Engineer: The target is a peptidase from Vibrionaceae, or possibly one domain of it: MPLLSSCASPTKPEPIVVTEYILPPEGLIVPCYKPQVIGTWPQIVTQDIPRLKAALSECAAQADEYLQWRTQKNKPG

The starting design is a 74-residue minibinder: NYEGLSKAEKAKVLKELLIEIQKKIDENDAIQNQIMATPPGSEKDDQRVADLVNEQKASTKEIFDIADRAEALA

This is the structural model for those sequences.
């Protein structure tokens, strides 16, 4: 009982597998792109900040999709 | 409020805002790394990731607020 229950709850096999080797679908989650702010005025405001905002938005959306994969809420549909 | 600031004063405020943004981006990236490092297969770990995603969303909103202040200097 204790070893079978040692945090490895008995769950049905998943297509990705064992609890120690976690392989989400490729590209589902990657390190976020961090654009550098290297311009000067006004390029910082017109170019660098919009790029930062876009990169952060993509990173947040990626994290939401990854959470859905972990919980498998969207797996049936 | 940036009315009344000279060009030199605006540039100094902008530099300070950009430094703060960089710090918060580094913190945001650390949250992403924690999300990626959390193994699946446990409801407890899934809840941790949900909490981390909420933290990351709050971090992103803070960065956008600072970025909006920087844009207001323009």
């Amino acid at each position: 009982m204790p070893l079978l229950s040692s945090c490895a709850s008995p769950t049905k096999p998943e297509p990705i597998v064992v609890t120690e080797y976690i392989l989400p679908p490729e590209g589902l989650i990657v390190p976020c792109y961090k654009p550098q702010v290297i311009g000067t005025w006004p390029q910082i405001v017109t170019q660098d900040i919009p790029r930062l905002k876009a990169a952060l938005s993509e990173c947040a959306a990626q994290a939401d999709e990854y959470l859905q994969w972990r919980t498998q809420k969207n797996k049936p549909g | 409020n940036y009315e009344g600031l000279s060009k030199a004063e605006k540039a100094k405020v902008l530099k300070e805002l950009l430094i703060e943004i960089q710090k918060k981006i580094d913190e945001n990236d650390a949250i992403q790394n924690q999300i990626m490092a959390t193994p699946p297969g446990s409801e407890k770990d899934d809840q941790r990731v949900a909490d981390l995603v909420n933290e990351q969303k709050a971090s992103t909103k803070e960065i956008f607020d600072i970025a909006d202040r920087a844009e207001a200097l323009a």

How does it sit on the target?

Analyst: It lays two helices against it. In the first, Leu14 and Leu18 meet a hydrophobic patch formed by the target's Val37, Trp41 and Ile44, while Gln32 hydrogen-bonds to the backbone of target Val30. The connecting loop's backbone bonds to target Arg70. The second helix covers target Leu56, Ala63 and Leu67, with salt bridges to target Lys53, Asp64 and Arg70. All structures and outcomes here are computed predictions, with no experiment behind them.

Engineer: Call the best design so far the parent. What does a mutant with p.Gln32Phe and p.Phe64Trp, one in each helix, do?

Analyst: The predicted effect is neutral, so the parent stays. Phe32 reaches target Gln62 and Ala63, but its ring cannot keep the hydrogen bond to target Val30. Trp64 covers target Lys53 and Leu56 as phenylalanine does, finding no new partner with its extra bulk.

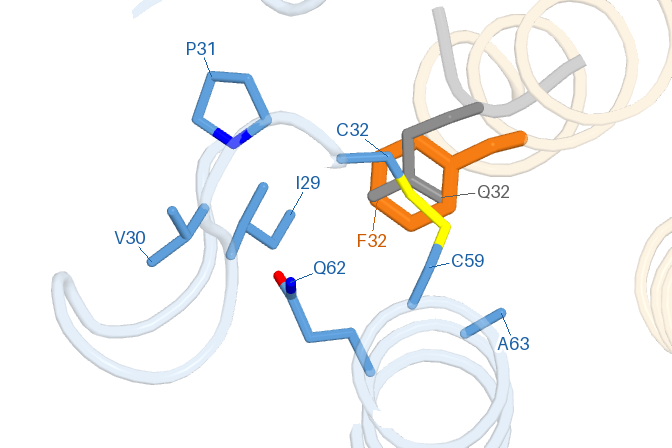
The p.Gln32Phe swap, old side chain gray and new orange, with target residues including Val30, Gln62 and Ala63 in blue. In every panel, a dashed line is a polar contact in that particular model; only those that persist from model to model count as bonds in the text.

Engineer: What about p.Asp29Gln in the first helix with p.Thr38Ile in the loop?

Analyst: Essentially no change is predicted. Position 29 leaves target Lys34 for Pro31 and Cys32, hydrogen-bonding to the latter's backbone. Position 38 bonds to target Arg70 through its own backbone, which isoleucine preserves.

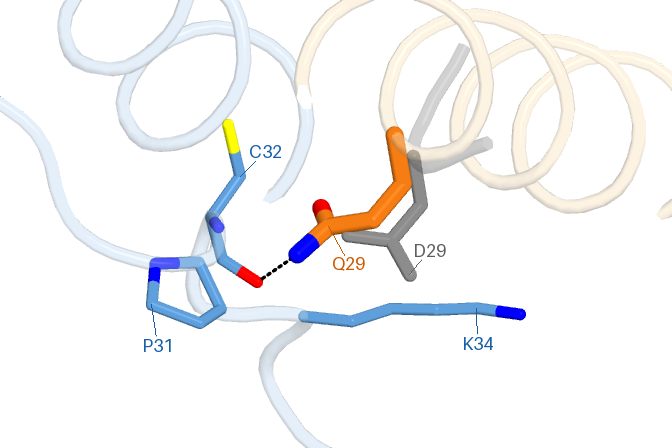
The p.Asp29Gln swap beside target Pro31, Cys32 and Lys34.

Engineer: And p.Thr60Gln alone, in the second helix?

Analyst: Its predicted effect is also neutral. Threonine only grazes target Leu56, whereas the longer glutamine rests against target Ala60, without evident benefit.

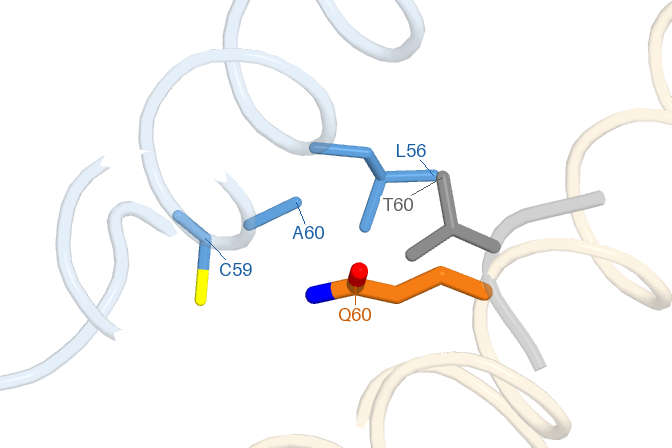
The p.Thr60Gln swap near target Leu56, Cys59 and Ala60.

Engineer: How does p.Ile35Tyr, late in the first helix, fare with p.Ala74Glu at the C-terminus?

Analyst: The prediction hardly moves, and the starting design remains the parent. Tyr35 keeps isoleucine's contact with target Tyr66 and adds a hydrogen bond from its own backbone. Glu74 only skims target Trp41 and Val45, where alanine sits against that valine. Gains and losses may cancel.

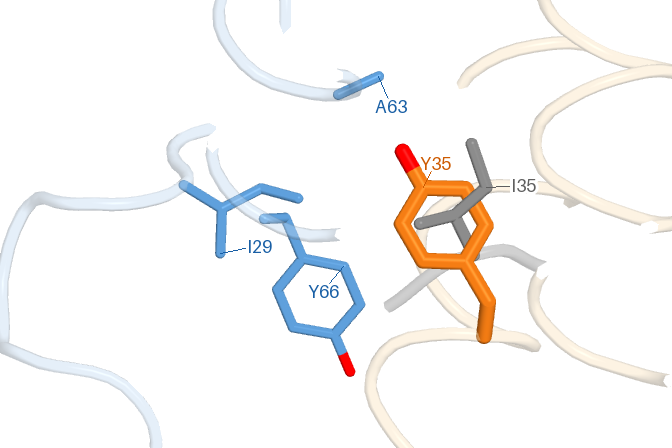
The p.Ile35Tyr swap with target Ile29, Ala63 and Tyr66.

Engineer: What does p.Ala70Ile do, toward the end of the second helix?

Analyst: The predicted effect is strongly positive, and this mutant becomes the parent. Alanine scarcely reaches target Val45 and Ile49, while isoleucine packs against Ile49, probably filling an underused hydrophobic space. Binder Ile21 also gains target Leu52. The improvement comes despite some losses, including the salt bridge from binder Glu71 to target Lys53.

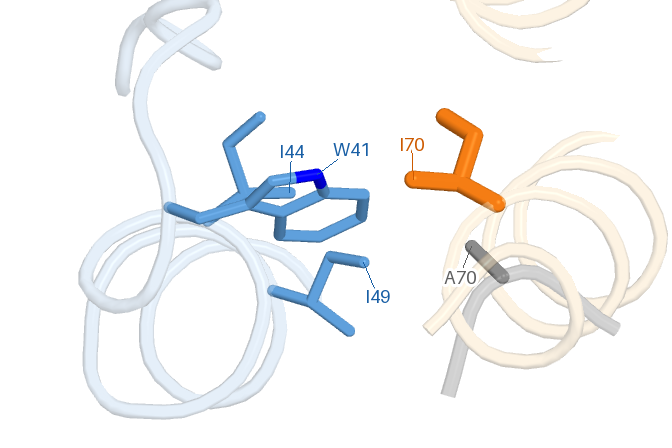
The p.Ala70Ile swap among target Trp41, Ile44 and Ile49.

Engineer: Suppose that parent takes p.Leu14Ile in the first helix, plus p.Ala50Ile and p.Ile63Met in the second.

Analyst: That has a strongly negative predicted effect. Ile14 keeps target Trp41 but loses Ile44, Met63 keeps target Leu56 but loses Leu52, and Ile50 simply stays on target Leu67. Thinner hydrophobic packing is a plausible cause, though no single swap can be blamed.

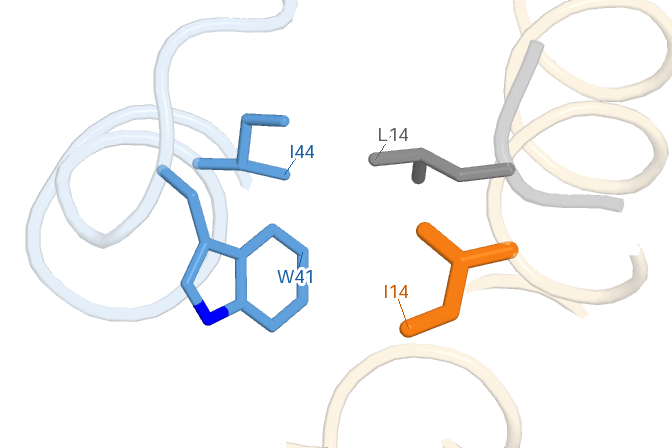
The p.Leu14Ile swap beside target Trp41 and Ile44.

Engineer: What happens with p.Gln22Asn in the first helix and p.Gly41Ile in the loop?

Analyst: The predicted effect is positive, and both swaps join Ile70 in the parent. Neither old residue has a lasting contact. Asn22 lies against target Gln36 and Val37 and hydrogen-bonds to the valine's backbone, which its shorter amide seems well placed to reach. Ile41 offers a hydrophobic surface to target Tyr21. Either or both could supply the gain.

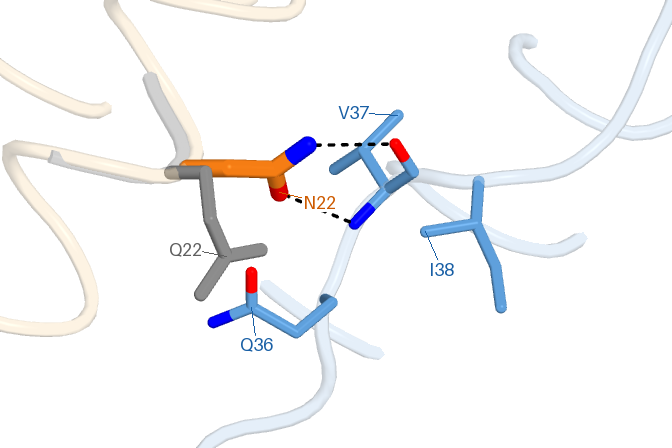
The p.Gln22Asn swap alongside target Gln36, Val37 and Ile38.

Engineer: And p.Leu14Tyr, p.Asp29Asn and p.Phe64Met together, across both helices?

Analyst: They come out negative in the prediction. Position 14 trades target Trp41 for Ile44. Asn29 hydrogen-bonds to target Lys34 but lacks the charge for the salt bridge that aspartate makes in this parent. Met64 retains target Lys53 and Leu56. The lost tryptophan contact or charge pair may be responsible.

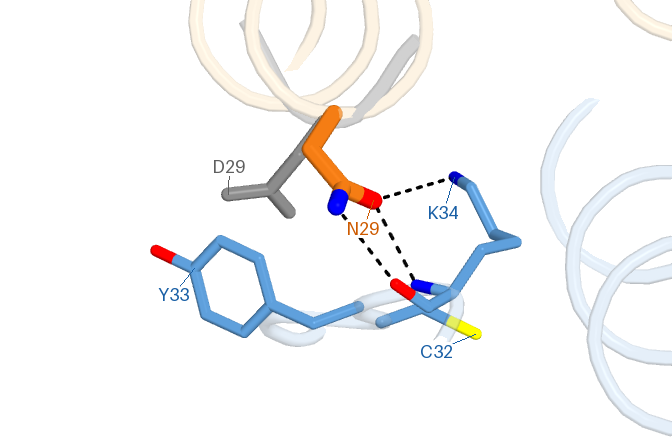
The p.Asp29Asn swap with target Cys32, Tyr33 and Lys34.

Engineer: What if p.Gln32His in the first helix accompanies p.Thr60Gln in the second?

Analyst: The predicted effect is neutral, so the parent holds. His32 preserves glutamine's hydrogen bond to target Val30 and adds target Ile29, while Gln60 settles more fully onto target Leu56. Binder Asn28 loses its hold on target Lys34, perhaps offsetting those gains.

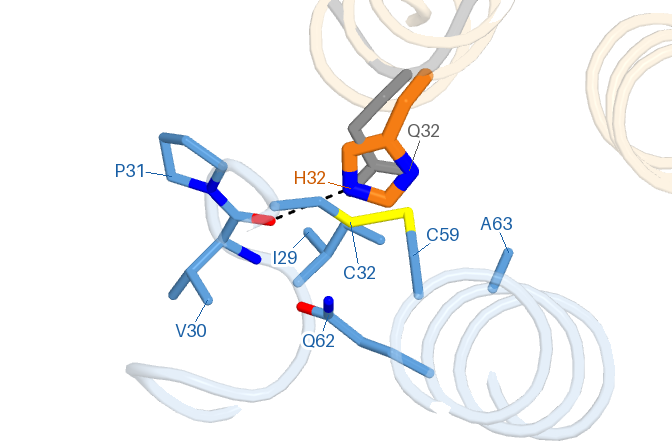
The p.Gln32His swap near target Ile29, Val30, Cys32 and Cys59.

Engineer: How about the second-helix neighbors p.Gln56Arg and p.Lys57Ala?

Analyst: Here the predicted effect is negative. Arg56 turns a marginal contact into packing on target Cys59 and Ala60 and a hydrogen bond to the backbone of target Leu56. But Ala57 gives up the salt bridge to target Asp64, which may matter more.

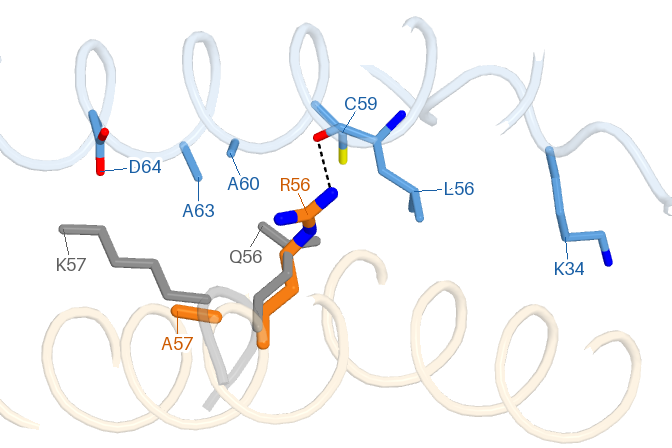
The p.Gln56Arg and p.Lys57Ala swaps with target Leu56, Cys59, Ala60 and Asp64.

Engineer: Take p.Asn22Thr and p.Ile70Met in the helices, with p.Pro39Trp in the loop.

Analyst: A negative effect is predicted. Trp39 reaches target Pro24 and Ile29, and its backbone bonds to target Tyr66 instead of Arg70. Meanwhile Thr22 loses the hydrogen bond to target Val37, and Met70 keeps target Ile49 but drops the parent's contact with target Trp41. The new loop contacts apparently do not compensate.

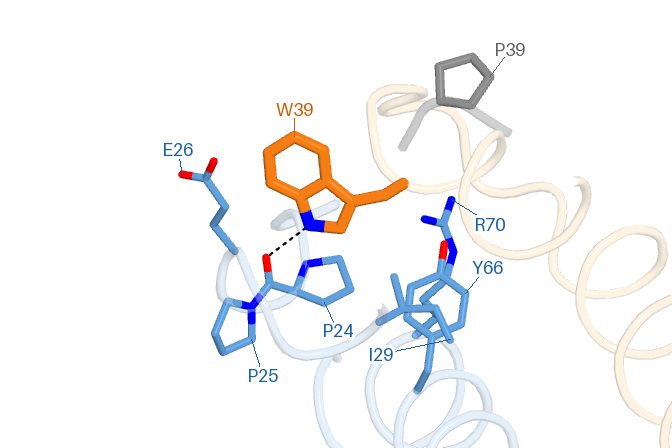
The p.Pro39Trp swap, with the old binder laid onto the new pose, near target Pro24, Ile29, Tyr66 and Arg70.

Engineer: What of p.Leu14Trp and p.Thr60Trp in the helices, with p.Ile41Val in the loop?

Analyst: The predicted effect is negative, and large. Trp14 adds target Ile44 to Trp41, Val41 stays on target Tyr21, and Trp60 spreads over target Leu56, Cys59 and Ala60. Those contacts don't explain the drop. The bulky rings might disturb the fit elsewhere, since binder Gln32 loses target Cys59 and binder Glu71 loses target Val45.

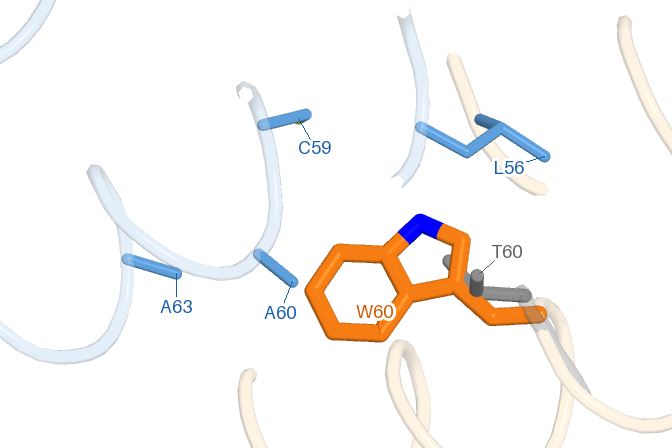
The p.Thr60Trp swap beside target Leu56, Cys59, Ala60 and Ala63.

Engineer: And p.Asn22Val in the first helix with p.Pro40Ile in the loop?

Analyst: This mutant's predicted effect is negative. Valine has no amide to bond to the backbone of target Val37, and position 22 falls out of steady contact. Ile40 keeps target Trp69 and Lys73 while exchanging target Leu23 for Pro24. As with threonine, losing Asn22 is a likely cause, but it is not isolated.

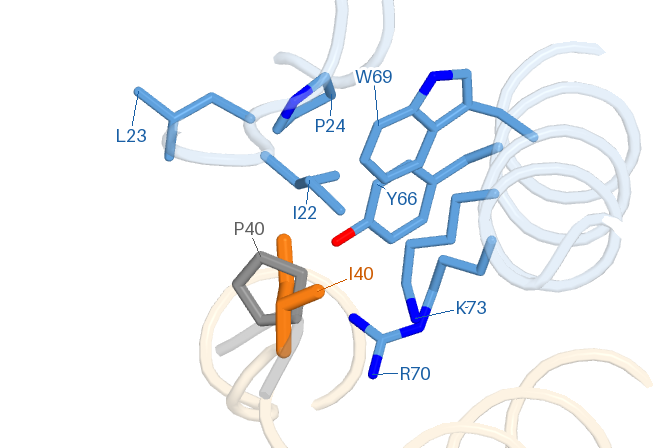
The p.Pro40Ile swap among target Leu23, Pro24, Trp69 and Lys73.

Engineer: What do p.Gln32His and p.Thr60Gln give when combined with the terminal swap p.Ala74Gln?

Analyst: They give a positive predicted effect, and all three enter the parent. His32 again adds target Ile29, and Gln60 rests on target Leu56. Where alanine just brushes target Trp41, Gln74 lies against both it and target Val45, and binder Leu14 regains target Ile44. Since the pair alone is neutral on the same parent, Gln74 makes the difference in this combination, probably through its longer reach.

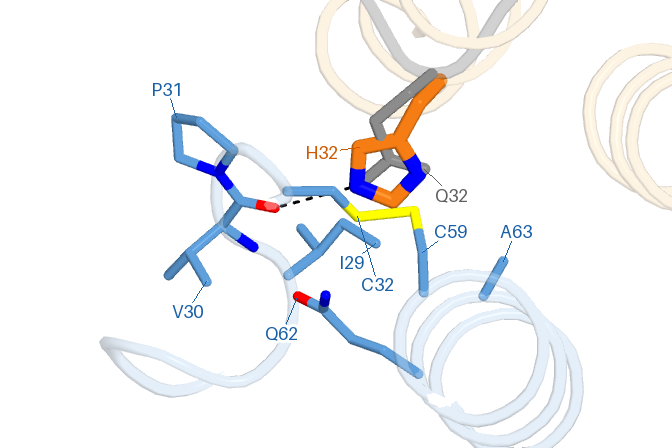
The p.Gln32His swap with target Ile29, Val30, Cys32 and Cys59.

Engineer: How does p.Asp29Glu in the first helix do with p.Val53Glu and p.Leu73Phe in the second?

Analyst: The prediction is strongly negative. Glu53 keeps valine's contacts with target Ala63 and Leu67 and bonds to the backbone of target Asp64, but brings its negative charge close to that aspartate's. Glu29 still touches target Lys34 but loses the salt bridge, and Phe73 stays on target Trp41. Repulsion and the missing charge pair are plausible causes.

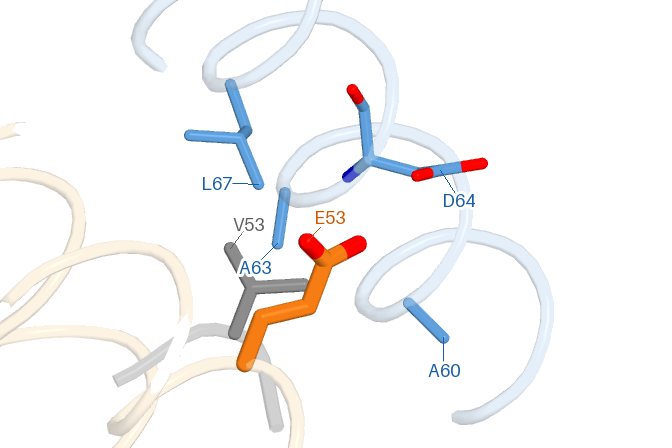
The p.Val53Glu swap near target Ala60, Ala63, Asp64 and Leu67.

Engineer: What about p.Ala50Val by itself, in the second helix?

Analyst: No real change is predicted, and alanine stays. Either side chain touches target Leu67, so the added bulk seems tolerated but unrewarded.

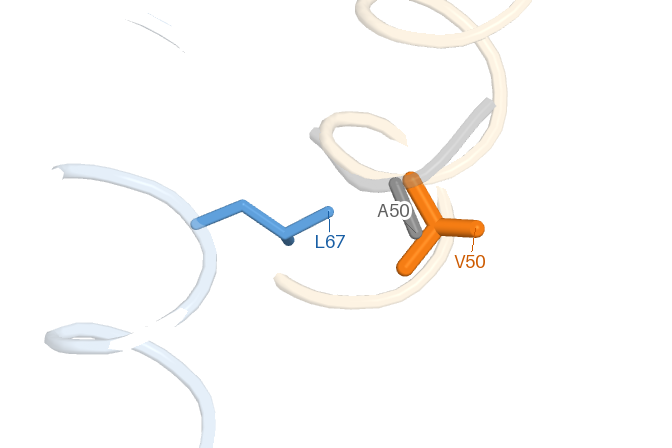
The p.Ala50Val swap beside target Leu67.

Engineer: And p.Glu71Asp, near that helix's end?

Analyst: The predicted effect is neutral, leaving the parent in place. The shorter aspartate largely withdraws from target Val45 and Ile49, suggesting that glutamate's packing there contributes little.

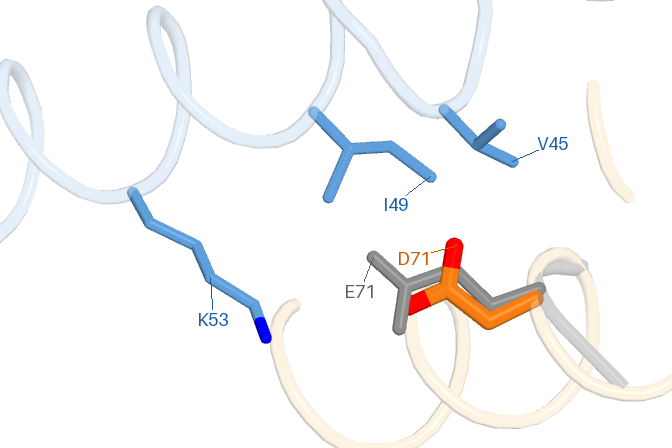
The p.Glu71Asp swap with target Val45, Ile49 and Lys53.

Engineer: Which design ranks best overall?

Analyst: The one carrying p.Gln22Asn, p.Gln32His, p.Gly41Ile, p.Thr60Gln, p.Ala70Ile and p.Ala74Gln. Its interface is confidently predicted and ranks far above the start's. Its sequence is: NYEGLSKAEKAKVLKELLIEINKKIDENDAIHNQIMATPPISEKDDQRVADLVNEQKASQKEIFDIADRIEALQ

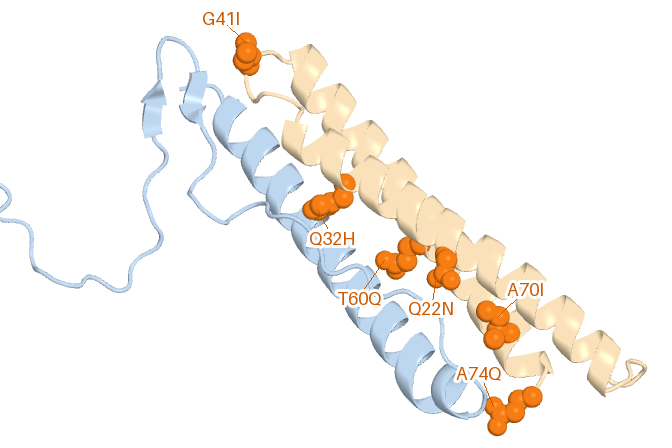
The whole final complex, target pale blue and binder pale orange, with side chains that differ from the start as orange spheres.

Engineer: So what does this target want from a binder?

Analyst: The predictions favor covering the target's hydrophobic patch at Trp41, Ile44, Val45 and Ile49. Isoleucine at binder position 70 has the clearest support, followed by glutamine at 74 alongside His32 and Gln60. They also favor Asn22, bonding to the backbone of target Val37, together with Ile41 against target Tyr21.

With less certainty, because the swaps come in groups, they favor keeping binder Leu14, Val53 and Ile63 for hydrophobic packing, and Asp29 and Lys57 to pair with target Lys34 and Asp64. They argue against an acid at binder position 53, tryptophans at both 14 and 60, and giving up those salt bridges or the Asn22 hydrogen bond for extra contact elsewhere.